Reshaping a nanobody against an ABM domain-containing protein

A lone tryptophan sits in a helical part of the site addressed here, a surface of a eukaryotic ABM domain-containing protein where helices, a loop and strands meet. All structures and outcomes below are computed rather than measured, so any effect on binding is a prediction.

The target sequence: MVYTLTVHLYANEDPESIPRIKAKLIEASRVYKQDKETVDWIVMQDVHDPRAFTIVERFEQESSQKYHLENPYWKTFDPYVVPLLGKPMDLRRHEELDISKEVKVPA

The starting nanobody: QVQLVESGGGLVQAGGSLRLSCAASGFDISTGLTAWYRQAPGKEREWVAAIFGSDGITKYADSVKGRFTISRDNAKNTVYLQMNSLKPEDTAVYYCYVLRDGTYWGQGTQVTVSA

Here is the predicted structure of the unmutated complex.
Amino acid sequence: MVYTLTVHLYANEDPESIPRIKAKLIEASRVYKQDKETVDWIVMQDVHDPRAFTIVERFEQESSQKYHLENPYWKTFDPYVVPLLGKPMDLRRHEELDISKEVKVPA
Amino acid sequence: QVQLVESGGGLVQAGGSLRLSCAASGFDISTGLTAWYRQAPGKEREWVAAIFGSDGITKYADSVKGRFTISRDNAKNTVYLQMNSLKPEDTAVYYCYVLRDGTYWGQGTQVTVSA
């Protein structure tokens, strides 16, 4: 099963934090999406609140996350981003639901 | 299963010191991000300090730079926050936070700084 993380980031009140987070996320997406067994590493900004960002990290299976966690790029990403946040990152873990076949929705 | 247990909070006079501890299990503190956040009454949690990965890079919020020091003992799998020159504004519940394969929080420890 594809193993998927959602990460919510919220910029602090420094007006330079928004463009810095945005640029760093774009760089991170290009780096991390190339990791072994990584399906995608998607970065998004909320359409109404420019301080709000979301990452969707998709791995082939739960064990595949180890290749992402072993990527040394985090040394430039995490220390750069954490001081720019107004809230702690919120990371949630999921198994992607299989939609390849029809199911009956219970009444 | 990641578990985080904070200790070392208490009541202290302004100008005093406290050392907070966060003992981790199910997580190797040398491989991810460990941080301290704090929450004062009526306020949102705010970041205080962080220590990153095997390099042990540290970062601090401006409000605590020069007064607080984050450190770790890898053999004990424990992160510390040394808080010096405490001010009444430092009064809060202090939370240990870990980010690696998920987001994990400790239960919090109360720090109260009296004038």
């Amino acid at each position: 099963m594809v193993y998927t993380l959602t990460v919510h980031l919220y910029a602090n009140e420094d007006p330079e934090s928004i463009p810095r987070i945005k640029a760093k996320l774009i760089e991170a997406s290009r780096v991390y999406k190339q990791d072994k067994e990584t399906v995608d590493w998607i970065v998004m900004q909320d359409v109404h609140d420019p301080r709000a960002f979301t990452i969707v990290e998709r791995f082939e299976q739960e064990s595949s996350q180890k290749y992402h966690l072993e990527n040394p790029y985090w040394k430039t990403f995490d220390p750069y981003v954490v001081p720019l946040l107004g809230k702690p990152m919120d990371l949630r873990r999921h198994e992607e639901l299989d939609i390849s076949k029809e199911v009956k929705v219970p009444a | 299963q990641v578990q985080l247990v904070e200790s070392g909070g208490g009541l202290v006079q302004a100008g005093g010191s406290l050392r907070l501890s966060c003992a981790a299990s199910g997580f190797d503190i040398s491989t991810g991000l460990t941080a301290w956040y704090r929450q004062a009454p009526g306020k949102e949690r705010e970041w205080v300090a962080a220590i990153f990965g095997s390099d042990g890079i540290t970062k601090y919020a401006d409000s605590v730079k020069g007064r607080f020091t984050i450190s770790r003992d890898n053999a004990k799998n424990t992160v510390y926050l040394q808080m010096n020159s405490l001010k009444p504004e430092d009064t809060a519940v202090y939370y240990c936070y870990v980010l690696r394969d998920g987001t994990y929080w400790g239960q919090g420890t109360q720090v109260t700084v009296s004038a």

Numbering is sequential along each chain and follows no antibody scheme. Residues named with numbers from 65 to 93 are the target's, and all others are the nanobody's. At the start, CDR2 lies against the helix bearing Trp74, Lys75 and Pro79, CDR3 reaches Met89, Leu91 and Arg93, and framework aromatics cover Val82, Pro83 and Pro88. Each round mutates the best design so far, called the parent sequence, and is ranked against it.

Lys59 in CDR2 rests on the target's Pro79 and Pro83. What does K59R, which keeps the charge, do? The variant ranks lower and is dropped. It cannot be placed on the target with confidence, so there are no contacts to explain the result.

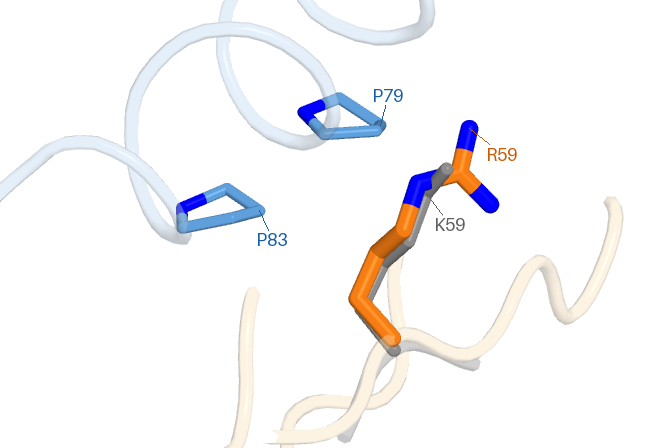
K59R beside the target's Pro79 and Pro83, with the old side chain gray, the new one orange and target residues blue. The close-ups each come from a single predicted structure, whose polar contacts are dashed; the description keeps to bonds found in a majority of the models.

Leu33 in CDR1 only grazes Asp78 and Val82 on the target. How does L33M fare? It ranks far higher and becomes the parent sequence. Met33 settles against Val82, and over in CDR3 the backbone of Asp101 gains a hydrogen bond to Gln65. The longer, unbranched side chain probably reaches a surface that leucine fits poorly.

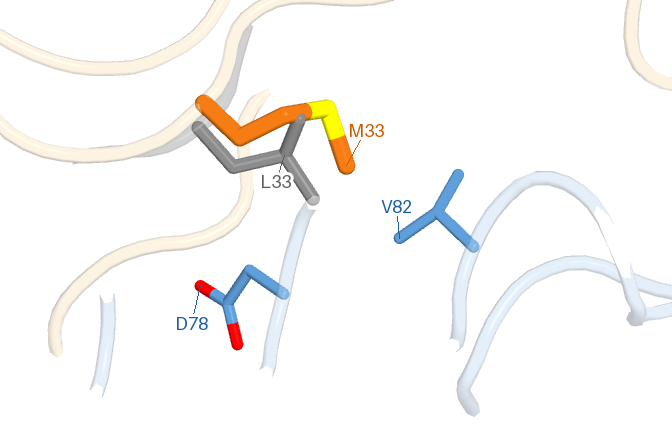
L33M with the target's Asp78 and Val82.

Thr34 in CDR1 has no lasting target contact, Asp55 in CDR2 forms a salt bridge with Lys75, and Gly102 in CDR3 brushes Leu91. What comes of T34V, D55E and G102D together? The design ranks far higher, and all three are carried forward. Val34 stays out of the interface, Glu55 keeps the salt bridge, and Asp102 lies against Arg93 and pairs with its charge. That new pair plausibly outweighs the hydrogen bonds lost from Tyr97 to Met89 and from Tyr104 to Arg93, though none of the mutations is tested alone.

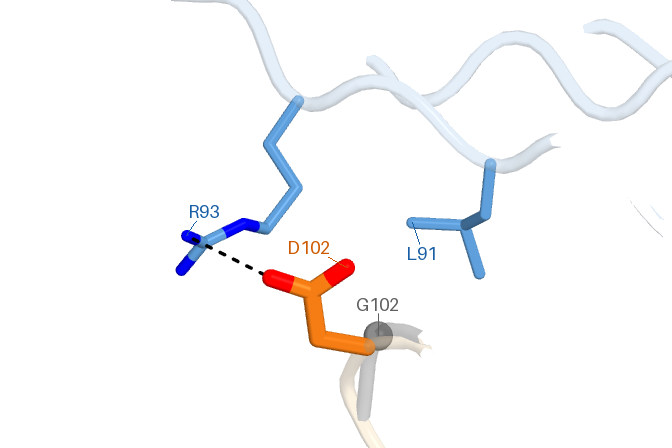
G102D with the target's Leu91 and Arg93.

Gly32 in CDR1 skims Trp74, Glu55 pairs with Lys75, and the Asp101 backbone bonds to Gln65. Where do G32L, E55T and D101N leave the design? It ranks far lower, and the parent sequence stands. No reliable pose emerges. Removing two negative charges, including the partner of Lys75, could be responsible, as could the bulk added near Trp74.

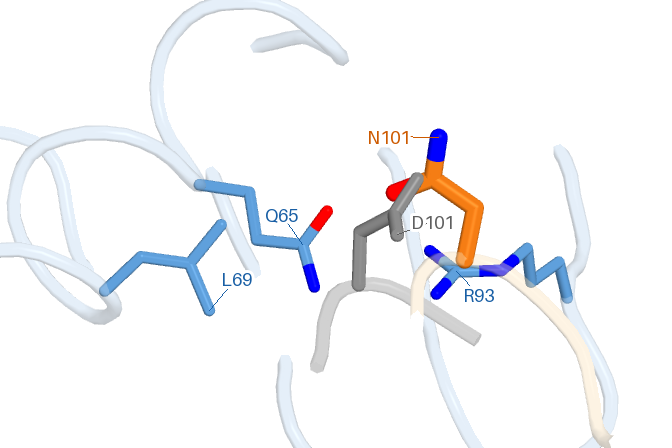
D101N with the target's Gln65, Leu69 and Arg93.

In the parent sequence, neither Ile29 in CDR1 nor Ile57 in CDR2 holds a steady contact, and Thr103 in CDR3 scarcely reaches Met89 and Leu91. What follows from I29V, I57L and T103Q? This variant ranks higher and takes over as the parent sequence. Gln103 lies along Met89 and Leu91 and hydrogen bonds to their backbone, Leu57 meets Pro79, and Val29 remains uninvolved. Framework Arg45 gains Pro88, while Phe52 leaves Val82 and Lys59 leaves Pro83. Better coverage from positions 103 and 57 is the likely benefit.

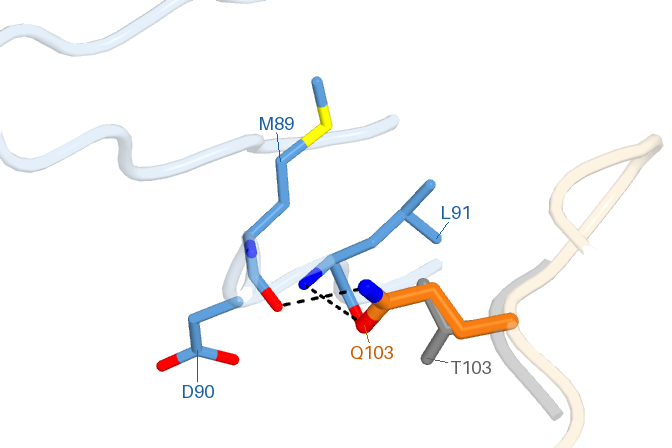
T103Q with the target's Met89, Asp90 and Leu91.

Phe52 in CDR2 spans Trp74, Asp78 and Pro79, Leu99 in CDR3 sits on Met89, and Asp101 bonds to Gln65. How do F52I, L99V and D101E compare? They rank far lower and are discarded. Ile52 keeps only Pro79, Val99 loses Met89, and the Glu101 backbone bonds to Arg93 instead. Met33 and Lys59 gain helix contacts, but Leu57 leaves Pro79 and Gln103 loses its bond to Leu91. The two smaller hydrophobic side chains may leave the interface underfilled.

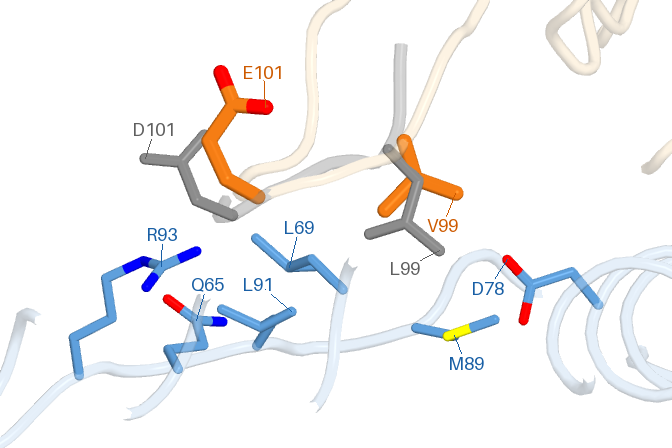
D101E and L99V with the target's Gln65, Asp78, Met89 and Arg93.

Ser54 in CDR2 is just within reach of the target's Lys75. What happens when S54D puts a negative charge there? The design ranks about the same, so serine stays. Asp54 does form a salt bridge with Lys75. Glu55 already pairs with that lysine, however, and a second carboxylate may gain no more than it pays in shedding water.

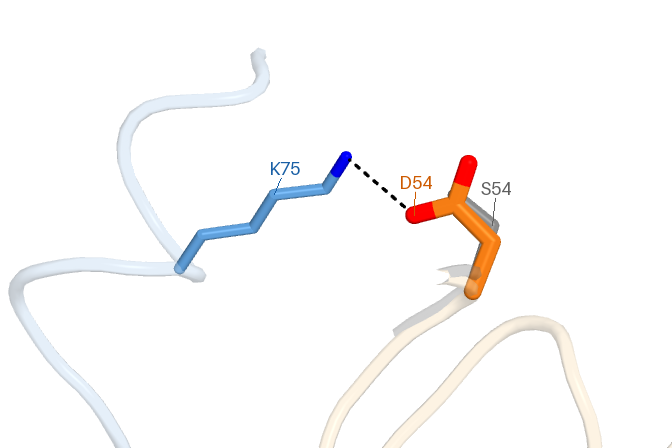
S54D with the target's Lys75.

Gly32 and the CDR2 residue Gly53 both skim Trp74, while Gln103 holds Met89 and Leu91. What is the effect of G32N, G53D and Q103R? The result ranks far lower and is not kept. Asn32 finds no steady partner, Asp53 presses on Trp74 and Lys75, and Arg103 touches Leu91 and forms a salt bridge with Asp90. Lys59 and Asp101 also gain polar contacts. These additions apparently fail to make up for losing Met89 and the backbone bonds at position 103, or for replacing two flexible glycines.

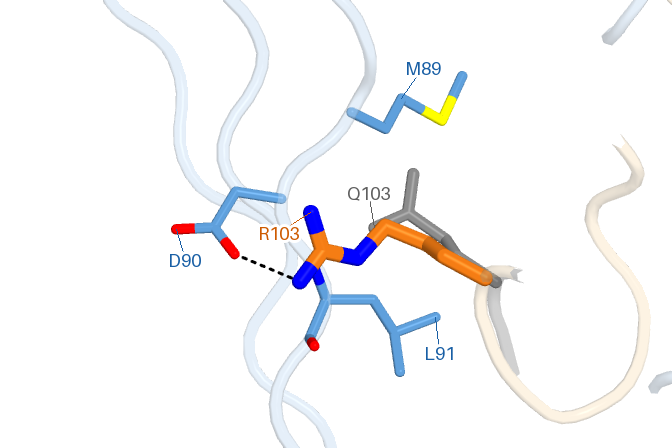
Q103R with the target's Met89, Asp90 and Leu91.

Gly53 and Ser54 lightly touch Trp74 and Lys75 respectively, and Asp101 bonds to Gln65. How does a round of G53D, S54N and D101P turn out? It ranks lower, leaving the parent sequence in place. Asp53 meets Trp74, Asn54 bonds to the Lys75 backbone, and Arg100 pairs with Asp78. The Pro101 backbone bonds to Arg93, while Asp102 loses its packing there and Gln103 its bond to Leu91. Disturbing CDR3 seems to cost more than the helix contacts return.

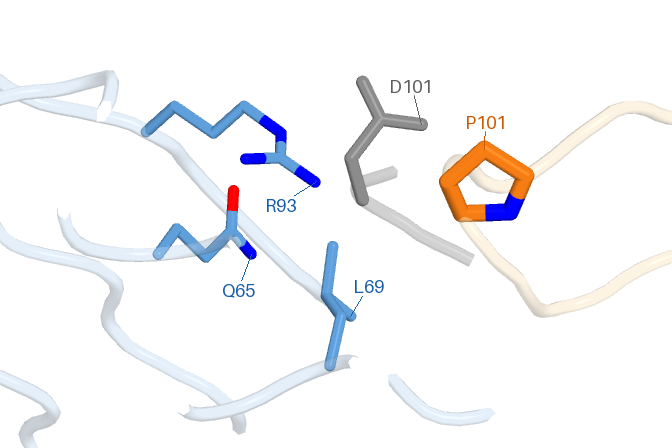
D101P with the target's Gln65, Leu69 and Arg93.

Phe52 covers Trp74, Asp78 and Pro79, Leu99 touches Met89, and Asp101 bonds to Gln65. What about F52H, L99F and D101N? This combination ranks far lower and is set aside. His52 retains only Pro79, and Phe99 moves onto Leu91, which Gln103 lets go. Asn101 bonds to Gln65 and Arg93 and touches Leu69. Despite those contacts, reduced helix coverage and a ring that may crowd out Gln103 could account for the fall.

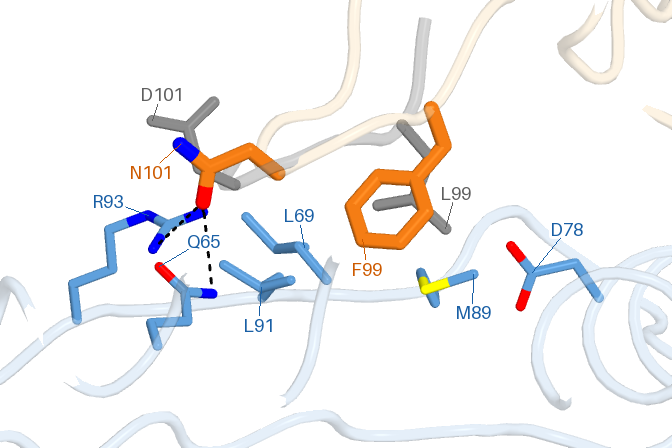
D101N and L99F with the target's Gln65, Leu69, Met89, Leu91 and Arg93.

Gly32 brushes Trp74, Arg100 in CDR3 brushes Leu69, and Asp102 pairs with Arg93. How does the design respond to G32S, R100H and D102E? It ranks far lower, and none is retained. Ser32 and His100 make no steady contact, and Glu102 hardly reaches Arg93. Leu99 loses Met89, Arg45 loses Pro88, and the Asp101 backbone switches from Gln65 to Arg93. The salt bridge disappears although position 102 is still acidic, which suggests that the loop sits differently.

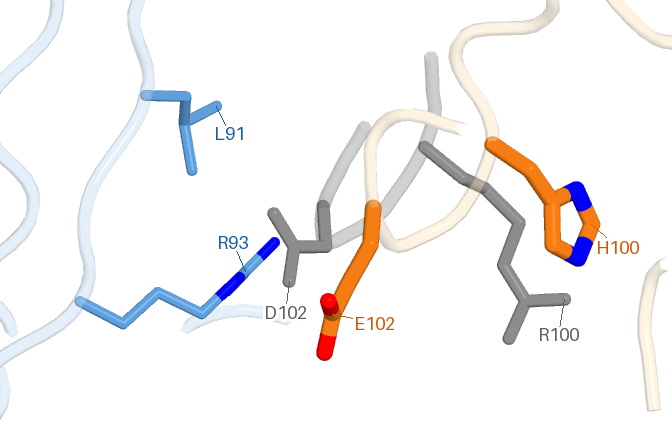
D102E and R100H with the target's Leu91 and Arg93.

Leu57 rests on Pro79, Lys59 now only grazes it, and Asp101 bonds to Gln65. Where do L57I, K59Y and D101Y rank? Far lower than the parent sequence, which is kept. Tyr59 takes up Pro79 as Ile57 withdraws, and Tyr101 lies on Leu69 with its backbone bonded to Arg93. Arg100 gains contacts with Leu69 and Trp74, but Gln103 loses its bond to Leu91. A shifted CDR3 is again a possible cause.

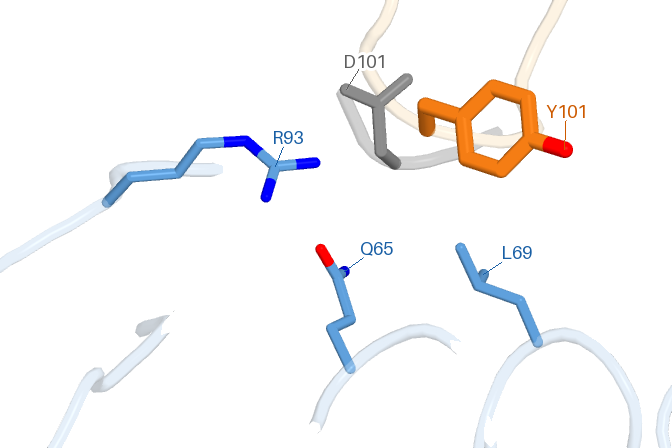
D101Y with the target's Gln65, Leu69 and Arg93.

Met33 touches Val82, Leu57 touches Pro79, and Gln103 engages Met89 and Leu91. What do M33L, L57I and Q103T, each restoring a starting residue, produce? The variant ranks far lower and is dropped. Leu33 meets Asp78 in place of Val82, Ile57 loses contact, and Thr103 only skims its two neighbors. This agrees with the earlier preference for methionine at 33, although all three reversals may contribute.

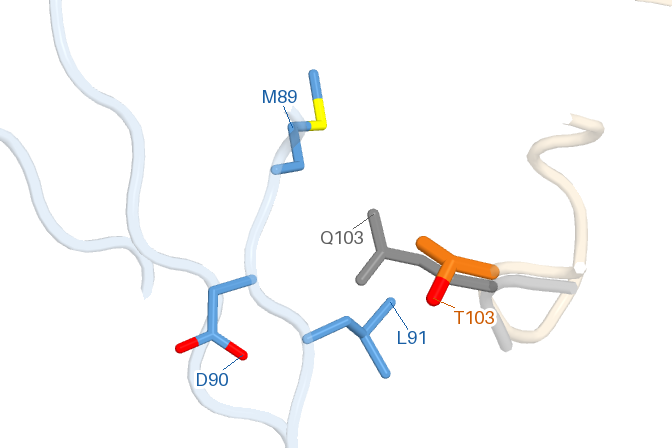
Q103T with the target's Met89, Asp90 and Leu91.

Asp101 contacts the target's Gln65 through its own backbone. What does reversing its charge with D101R alone do? The design ranks lower, so aspartate remains. Arg101 lies against Leu69, and its backbone bonds to Arg93 in place of Gln65. The side chain therefore appears to matter, perhaps by shaping the loop or by offering a negative charge near Arg93.

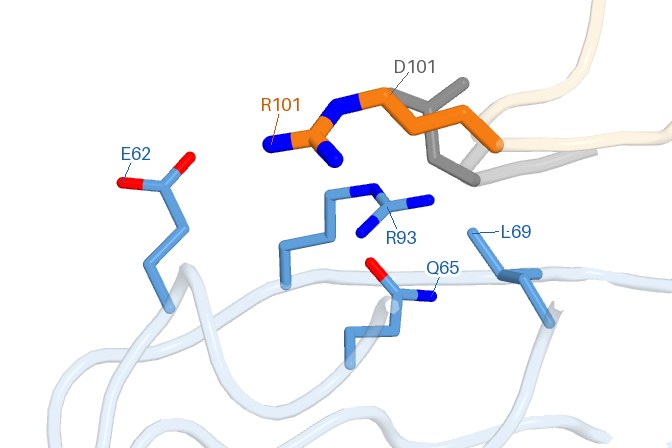
D101R with the target's Gln65, Leu69 and Arg93.

Next door, Arg100 makes only glancing contact with Leu69. How does R100L fare? It ranks about level with the parent sequence and is not adopted. Leu100 touches Leu69 just as lightly, which suggests that neither side chain contributes much to the interface.

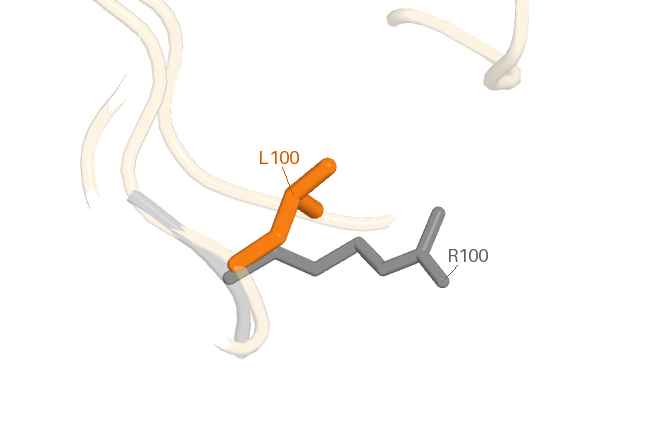
R100L, with no target residue near enough to be drawn.

Phe52 covers Trp74, Asp78 and Pro79, Asp102 pairs with Arg93, and Gln103 bonds to the backbone of Met89 and Leu91. What results from F52Y, D102Q and Q103I? The design ranks higher and becomes the parent sequence. Tyr52 lies on Lys75 and Pro79, Gln102 rests on Arg93 without a salt bridge, and Ile103 covers Met89 and Leu91 without hydrogen bonds. Met33 now meets Asp78 and Pro79, and Lys59 bonds to the Pro79 backbone as Leu57 moves off. Hydrophobic fit and a reseated helix contact may more than replace the polar interactions, though the credit cannot be divided.

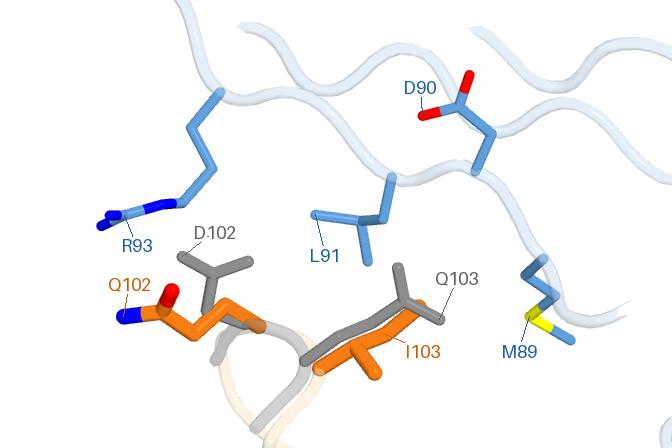
Q103I and D102Q with the target's Met89, Asp90, Leu91 and Arg93.

Ile103 sits against the target's Met89 and Leu91. What does I103T do on its own? It ranks far lower, and isoleucine stays. Thr103 makes only faint contact with either residue. Both side chains branch at the beta carbon, but threonine is smaller and polar, so lost hydrophobic packing is the likely explanation.

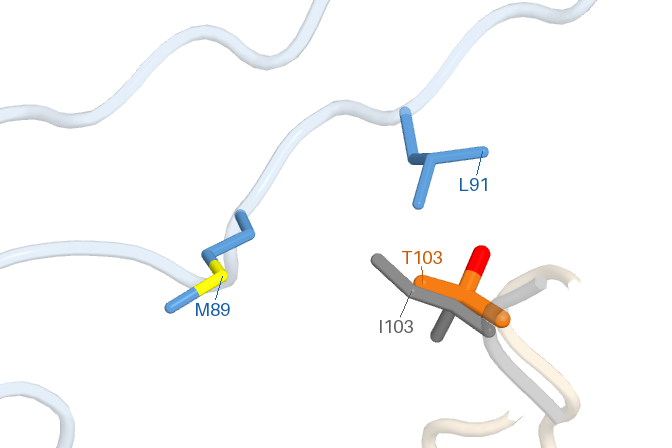
I103T with the target's Met89 and Leu91.

Gly53 skims Trp74 and Lys75, Leu99 touches Met89, and Ile103 covers Met89 and Leu91. How do G53S, L99Y and I103M turn out? Together they rank far lower and are discarded. The model yields no dependable pose, so contacts cannot say why. Crowding by tyrosine at 99 is one possibility, and the loss of glycine's flexibility is another.

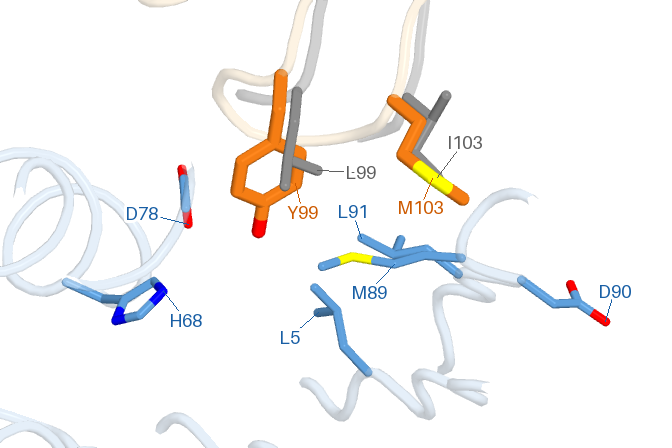
L99Y and I103M laid onto the parent sequence's pose, with the target's Asp78, Met89, Asp90 and Leu91.

Met33 lies on Asp78 and Pro79, Asp101 bonds to Gln65, and Gln102 rests on Arg93. What comes of M33L, D101L and Q102D? The variant ranks far lower, and the parent sequence holds. Leu33 keeps the same neighbors, Asp102 regains the salt bridge, and Leu101 touches Gln65 and Leu69 while its backbone bond moves to Arg93. The contacts alone hardly explain so large a drop, but the earlier single mutations cast suspicion on positions 33 and 101.

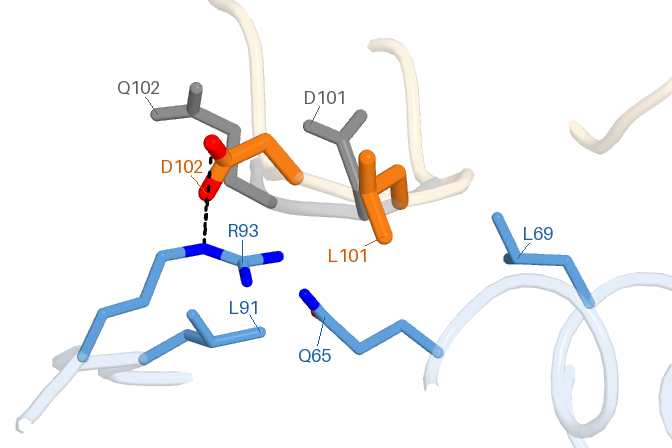
D101L and Q102D with the target's Gln65, Leu69, Leu91 and Arg93.

The best design overall carries I29V, L33M, T34V, F52Y, D55E, I57L, G102Q and T103I. It ranks far higher than the starting nanobody, and its interface is predicted with confidence.

Its sequence: QVQLVESGGGLVQAGGSLRLSCAASGFDVSTGMVAWYRQAPGKEREWVAAIYGSEGLTKYADSVKGRFTISRDNAKNTVYLQMNSLKPEDTAVYYCYVLRDQIYWGQGTQVTVSA

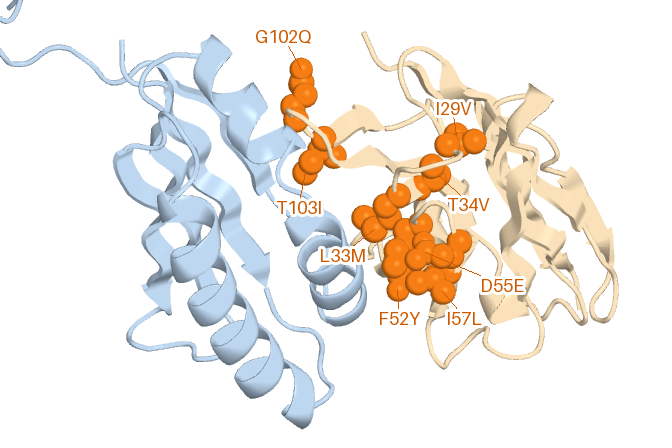
The whole final complex, with the target pale blue, the nanobody pale orange and the side chains that differ from the start as orange spheres.

The predictions favor a binder that covers the target's Met89 and Leu91 with well-fitted aliphatic side chains, here Leu99 and Ile103. Glutamine also serves at 103, whereas threonine does poorly. Along the helix they favor flexible Met33, an aromatic ring at 52, an acid at 55 to meet Lys75, and lysine over arginine at 59. Toward Gln65 and Arg93 they favor Asp101, with glutamine or aspartate at 102. The support is clearest at 33, 59, 101 and 103, where single mutations isolate the effect. The unmutated framework completes the modeled interface, with Tyr37, Arg45 and Trp105 on Pro88, Glu44 on Lys87, and Trp47 on Val82 and Pro83.

The predictions argue against replacing Asp101, since every variant that does so ranks lower. The same holds for Leu99 and the glycines at 32 and 53, although these change only alongside other mutations. They also give no reason to collect salt bridges for their own sake: a second acid at Lys75 makes little difference, and designs that gain charge pairs while loosening their hold on Met89 or Leu91 rank lower.